# Mutating a minibinder against a ribonuclease R winged-helix domain

The target was a ribonuclease R winged-helix domain-containing protein from Pseudomonadota, possibly just one domain of it: MGLAEHKREDRRLLILKALASENDYAISDMVIRSMLREYGHSESADTIRTDIAWLDEQGLVTSERVGVATVAIITDRGLDVANGHSIVPGVRRPRPGECNG

The starting binder was an 88-residue miniprotein: SEHSGKYYKFRLRFRLSEESRMRLKNLLRDIQEEAPDVTIEETTEDGFVEVELSMRGGDDSLKEFVFIVRILLQFLSFLRRKEEEAKQ

The two are predicted to dock like this:
Amino acid sequence: MGLAEHKREDRRLLILKALASENDYAISDMVIRSMLREYGHSESADTIRTDIAWLDEQGLVTSERVGVATVAIITDRGLDVANGHSIVPGVRRPRPGECNG
Amino acid sequence: SEHSGKYYKFRLRFRLSEESRMRLKNLLRDIQEEAPDVTIEETTEDGFVEVELSMRGGDDSLKEFVFIVRILLQFLSFLRRKEEEAKQ
């Protein structure tokens, strides 16, 4: 597994964790992109949209368009993955104690 | 000339660290690129940042405008949490 694949898997987990931390479990692609910069992921808008689409395809989020923005909403399956209760190939596994809360 | 369209405005004034202000500017640029119908004005004075969002349009524009305000507020909340964490 290459470095790019590790970054992608980490980024996808961070998206799920960000969503799980919001009161309504929803974040737009623009805010996700900005939040990820704080965790070392300076990605293009297209990369973030691709990650959201991939997570949607896996049933970990749903997405909807609001004007020009794409809003990601975490699913129950996505919450399980974000909290380390389920494993999905393509998403980094949370470390013990990482997902307290 | 424009007919009787509605005019939506949202203004917020707050303090942010210089680092957080730069991160906010990046988001505002992203909003401007994706939603060119929204007018964004940002000023900084004496450590305060003032952001004004405005938009003219009908009912469909209201949904978009409210959502863009939510985007701004959601990211501001995130930045403030990061600043609180950095103090500890």

The site centred on a target helix presenting M30, V31, S34 and M35, with charged residues E22, R33, R37, E38 and R49 around it and a strand and loop bearing V66, V68 and A69 alongside. The binder met this surface with helices 1 and 2. All structures and effects described here came from a computational model's assessment of the interface, and none was measured. Each mutant was compared with the parent sequence, the best design up to that point.

## 1. I31V/F78W

I31V/F78W was predicted to improve binding. On binder helix 1, the smaller V31 still rested against target M30. On helix 2, W78 kept the phenylalanine's contacts with target M35 and E38 but gave up Y39. Elsewhere, binder L27 reached target V31, binder R70 lost its salt bridge to target D24, and binder R29 moved near the like-charged target R37. The broader indole may have covered M35 better, though neither mutation was tested alone. This mutant became the parent sequence.

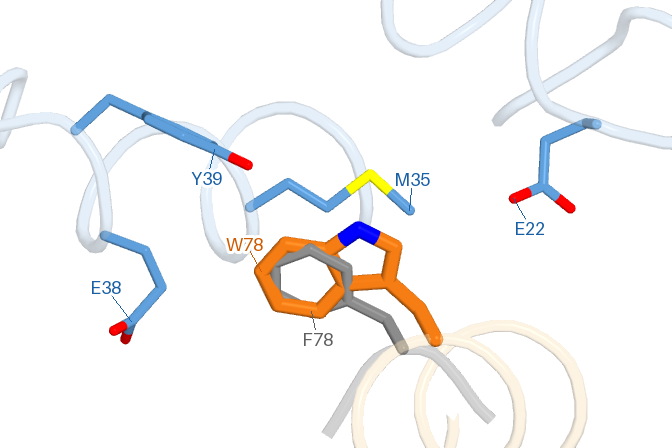
Binder F78W near target M35, E38 and Y39, with the old side chain in gray, the new one in orange and target residues in blue. Each close-up shows one of several predicted models, with close polar atoms joined by dashes; the text follows the consensus of the predictions, so the two can differ.

## 2. L27F/E34M/F75M

Predicted binding was greatly reduced by L27F/E34M/F75M. On helix 1, M34 touched target M30 and V68 but could not replace the glutamate's salt bridge to target R49. F27 kept target M30 and V31 while losing S34, and M75 on helix 2 lost target V31. Binder F67 and I71 also drew away from target S28. Either the missing charge or the thinner packing could have been responsible.

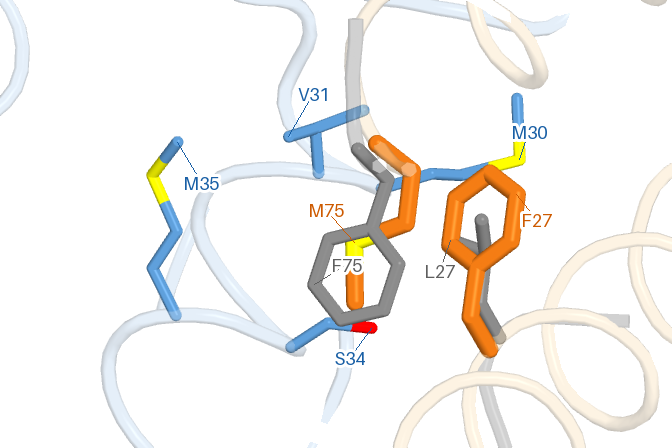
Binder L27F and F75M beside target M30, V31, S34 and M35.

## 3. R23F/L27A/Q74G

R23F/L27A/Q74G was predicted to be very harmful. The model could not place this binder reliably, so only the old contacts offered clues. Binder R23 had formed a salt bridge with target E38, L27 had covered target M30, V31 and S34, and Q74 had hydrogen-bonded to target E22 and the A26 backbone. The replacements probably stripped away too much at once, and glycine may also have destabilized helix 2.

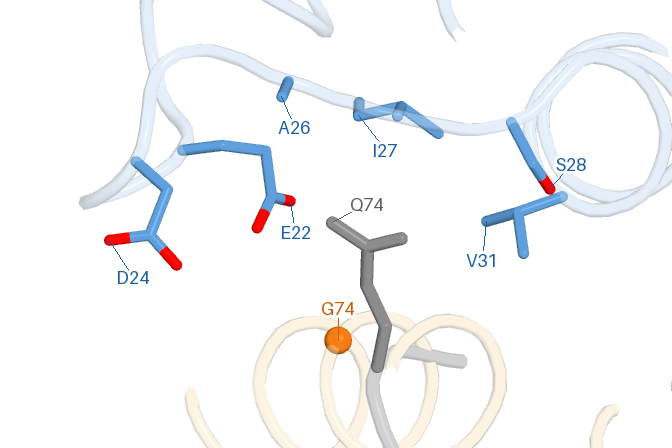
Binder Q74G with target E22, A26, I27 and S28.

## 4. R23L/D30E/I71V

R23L/D30E/I71V was predicted to impair binding. Binder L23 only grazed target E38, where arginine had made a salt bridge, and binder E19 now sat near that same negative charge. E30 preserved the aspartate's pairing with target R33 and R37, while V71 kept target V31 but lost S28. Losing the arginine seemed the likeliest cause, although it was not isolated.

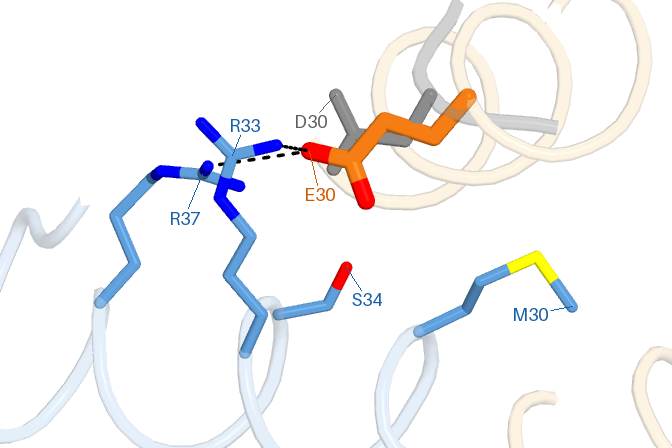
Binder D30E next to target R33 and R37.

## 5. E34S/R81V

With E34S/R81V, predicted binding fell sharply. Binder S34 still touched target M30 but lacked the charge to pair with R49. On helix 2, V81 made no lasting contact, whereas arginine had paired with target E22. Both mutations removed a salt bridge, so their shares of the damage could not be separated.

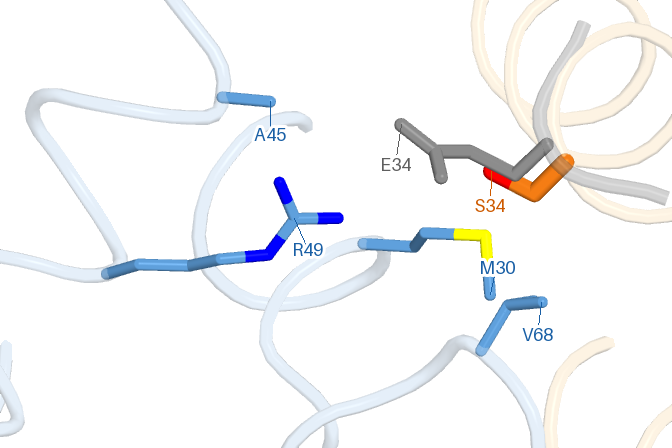
Binder E34S with target M30, R49 and V68.

## 6. R29W/E34I

R29W/E34I was predicted to impair binding severely. On helix 1, W29 removed a positive charge near target R37 but found no partner of its own. I34 lay against target M30 and V68 without the bridge to R49, and binder L27 slipped off target V31. As with methionine, nonpolar contact at position 34 apparently did not make up for the carboxylate, though the tryptophan may have carried its own cost.

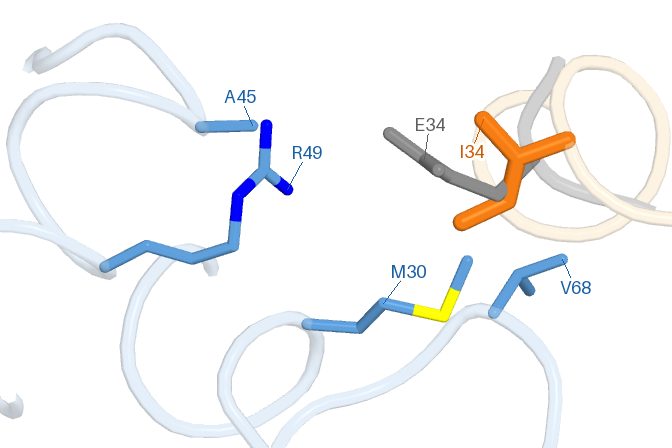
Binder E34I among target M30, A45, R49 and V68.

## 7. E34K

E34K alone was predicted to be harmful. The lysine's aliphatic stem lay along target M30 and V68, but its positive charge was now close to target R49. Binder L27 also lost target V31, and binder F67 lost target S28. This single mutation was the most direct evidence for an acid at position 34, presumably because it turned attraction into repulsion.

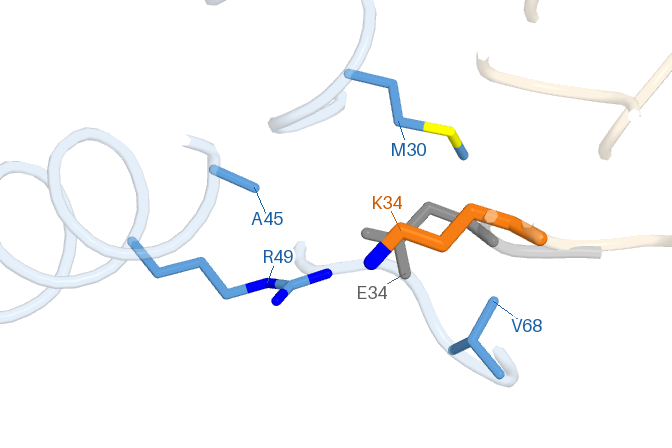
Binder E34K near target M30, R49 and V68.

## 8. R29Q

Predicted binding was essentially unchanged by R29Q. Glutamine removed the like-charge approach to target R37 and made no persistent contact, which suggested that the repulsion had cost little. The parent sequence kept its arginine.

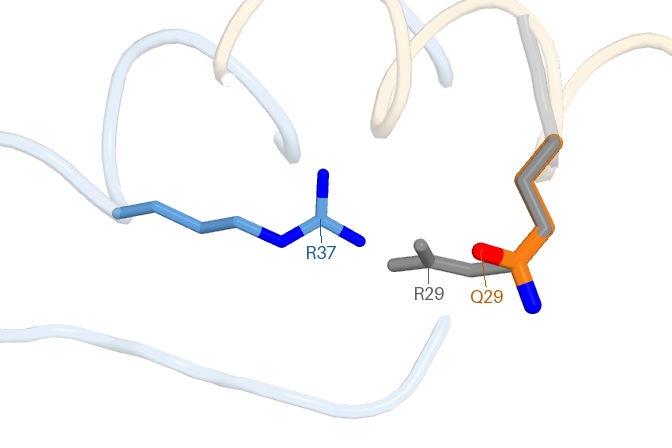
Binder R29Q and target R37.

## 9. I71A

I71A was predicted to be harmless, though no improvement. Isoleucine on helix 2 had packed against target S28 and V31, which alanine scarcely reached. Meanwhile binder F75 gained target M35 and binder W78 gained target Y39, perhaps in compensation. The tolerance also made I71V a less likely culprit in mutant 4. The parent sequence retained I71.

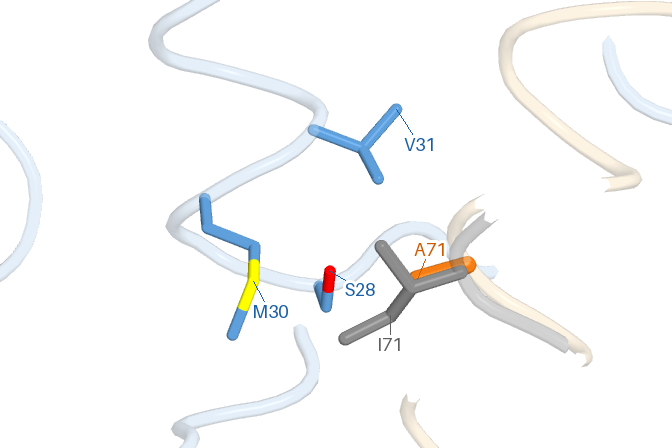
Binder I71A facing target S28, M30 and V31.

## 10. L27R/E34R

L27R/E34R was predicted to be highly harmful, and no trustworthy bound arrangement emerged. Binder L27 had lain on the uncharged patch of target M30, V31 and S34, while E34 had paired with target R49. Arginines would plausibly bury a charge at the first position and repel R49 at the second.

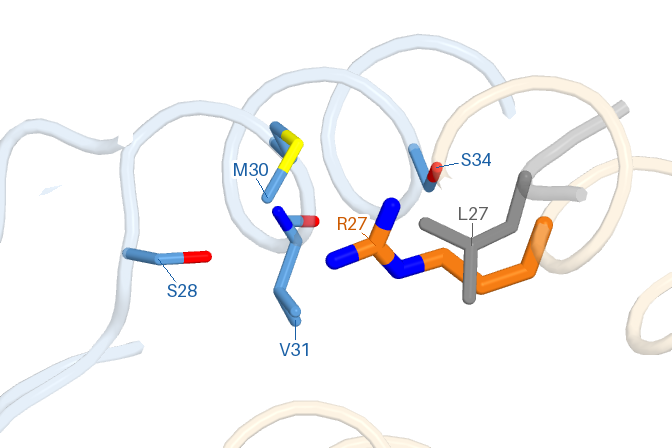
Binder L27R with target M30, V31 and S34.

## 11. E34F/I71L/Q74M

Predicted binding was much reduced for E34F/I71L/Q74M. Binder F34 spread over target M30, V68 and A69 but gave up the R49 bridge. L71 traded target S28 for M30. M74 touched target E22 and I27 without the glutamine's hydrogen bonds to E22 and the A26 backbone. Exchanging polar pairings for greasy contact seemed a poor trade here.

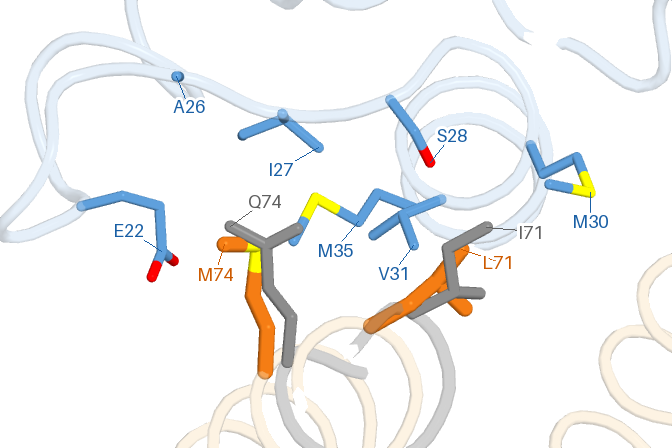
Binder Q74M and I71L near target E22, A26, I27, M30 and V31.

## 12. F67L

F67L was predicted to be helpful. On helix 2, leucine kept the contacts with target V66 and A69 while losing S28 and V71, and binder L27 lost target V31. These losses did not explain the gain, although a smaller side chain may simply have fitted more comfortably against the strand. The mutation joined I31V/F78W in the parent sequence.

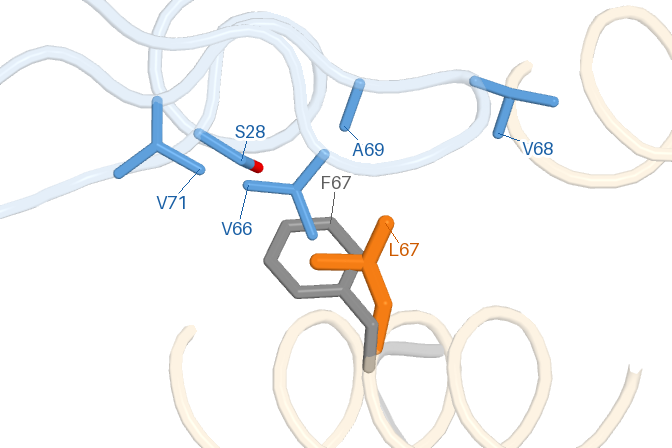
Binder F67L against target S28, V66, A69 and V71.

## 13. R23H/F75I/W78F

R23H/F75I/W78F was predicted to impair binding strongly. Binder H23 hydrogen-bonded to target E38 in place of the salt bridge. I75 lost target V31, and the reversion to F78 restored contact with target Y39. Binder Q74 gained target V31 but let go of E22 and I27, and binder V31 left target M30. Weaker charge pairing and smaller side chains on helix 2 could both have contributed.

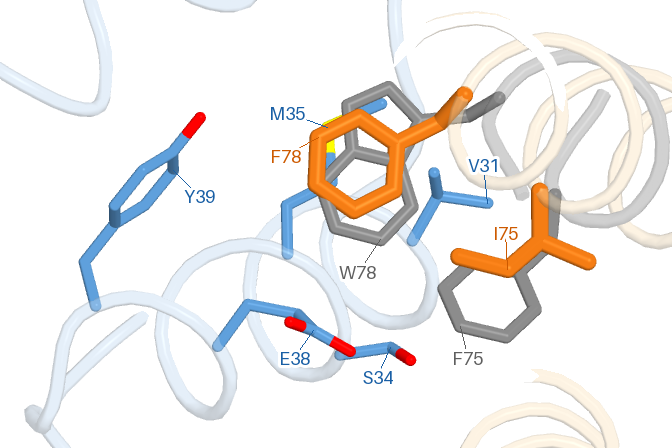
Binder W78F and F75I along target V31, S34, M35, E38 and Y39.

## 14. K9V/L27F/I68V

Predicted binding was improved by K9V/L27F/I68V. Binder F27 kept target M30 and exchanged S34 for V31, a reasonable setting for an aromatic ring. Position 9, on strand 1, stayed clear of the target, and position 68, on helix 2, only brushed target V68 before and after. Binder E33 gained a salt bridge to target R33, L67 reached target G67, and I71 shifted from target V31 to M30. Binder F75 lost target V31, and Q74 lost its hydrogen bond to target E22.

No mutation could be credited individually, but the result suggested that L27F had not been the main problem in mutant 2. All three entered the parent sequence.

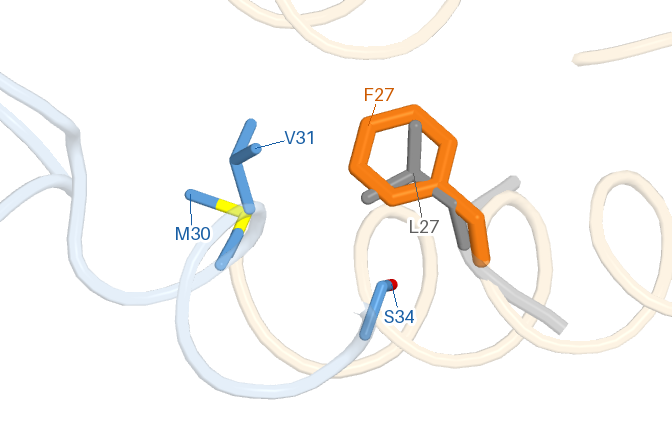
Binder L27F over target M30, V31 and S34.

## 15. R15G/Q32R/I71M

R15G/Q32R/I71M was predicted to be harmful. Binder positions 15, on strand 1, and 32, on helix 1, had no stable target contact in either form. M71 added target V31 to S28 and M30, and binder R70 and Q74 regained their links to target D24 and E22, respectively. However, binder E33 lost target R33, binder V31 lost target M30, and binder L67 lost target G67. The methionine may have displaced helix 1, or the glycine may have weakened the strand.

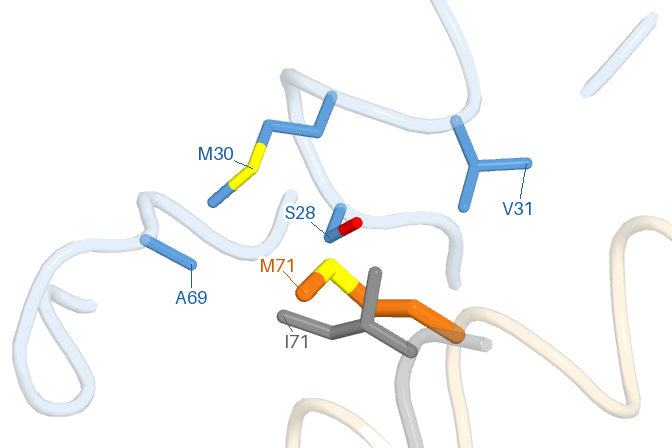
Binder I71M with target S28, M30 and V31.

## 16. E45K/I71M

E45K/I71M also reduced predicted binding. Binder position 45, on strand 2, remained out of contact, and M71 again added target V31. Binder Q74 and K82 gained hydrogen bonds to target E22 and Y39, respectively, but binder F27 left target M30 and binder E33 again lost its bridge to R33. The repeated pattern suggested that methionine favored helix 2 contacts at the expense of helix 1, though I71M was never tested alone.

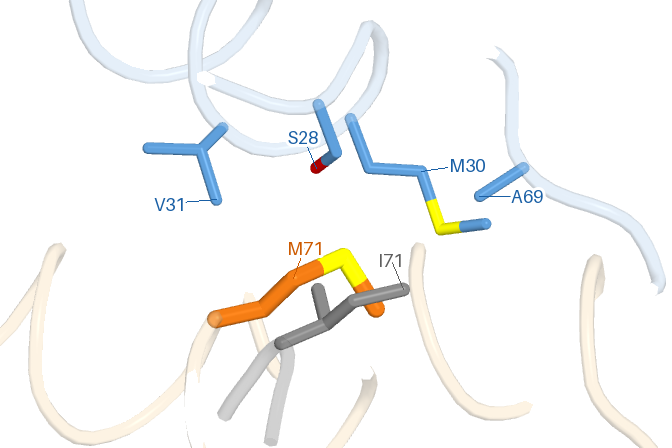
Binder I71M beside target S28, M30, V31 and A69.

## What the target wants from a binder

The best design was mutant 14, carrying K9V/L27F/I31V/F67L/I68V/F78W. Its interface was confidently modelled, and its predicted binding was far better than the starting binder's.

Final sequence: SEHSGKYYVFRLRFRLSEESRMRLKNFLRDVQEEAPDVTIEETTEDGFVEVELSMRGGDDSLKEFVLVVRILLQFLSWLRRKEEEAKQ

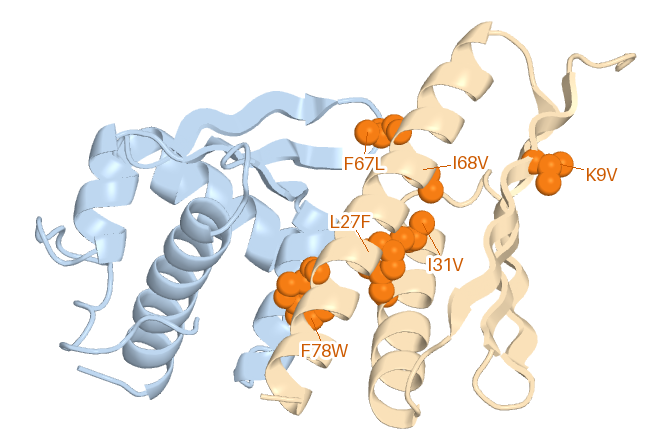
The final complex, with the target in pale blue, the binder in pale orange and side chains that differ from the start as orange spheres.

The predictions favored a nonpolar centre ringed by complementary charges. In the centre, binder F27, V31, I71, F75 and W78 covered target M30, V31, S34 and M35. Leucine was preferred to phenylalanine at binder position 67, against target V66 and A69. Binder position 71 tolerated alanine, and position 29 tolerated glutamine.

Around the rim, the best-supported preference was glutamate at binder position 34, opposite target R49, since every mutant that replaced it fared worse. The favored design also set binder acids D30 and E33 against the target's R33/R37 patch, binder R23 against target E38, and binder R81 against target E22, with binder Q74 hydrogen-bonding to the target backbone at A26 and S28. These assignments rested on modelled contacts and combined mutations, so they were less certain.

The predictions argued against a positive charge at binder position 34 and against trading salt bridges or backbone hydrogen bonds for extra nonpolar contact. More tentatively, they disfavored alanine or arginine at binder position 27, methionine at 71, and replacing the aromatic ring at 75.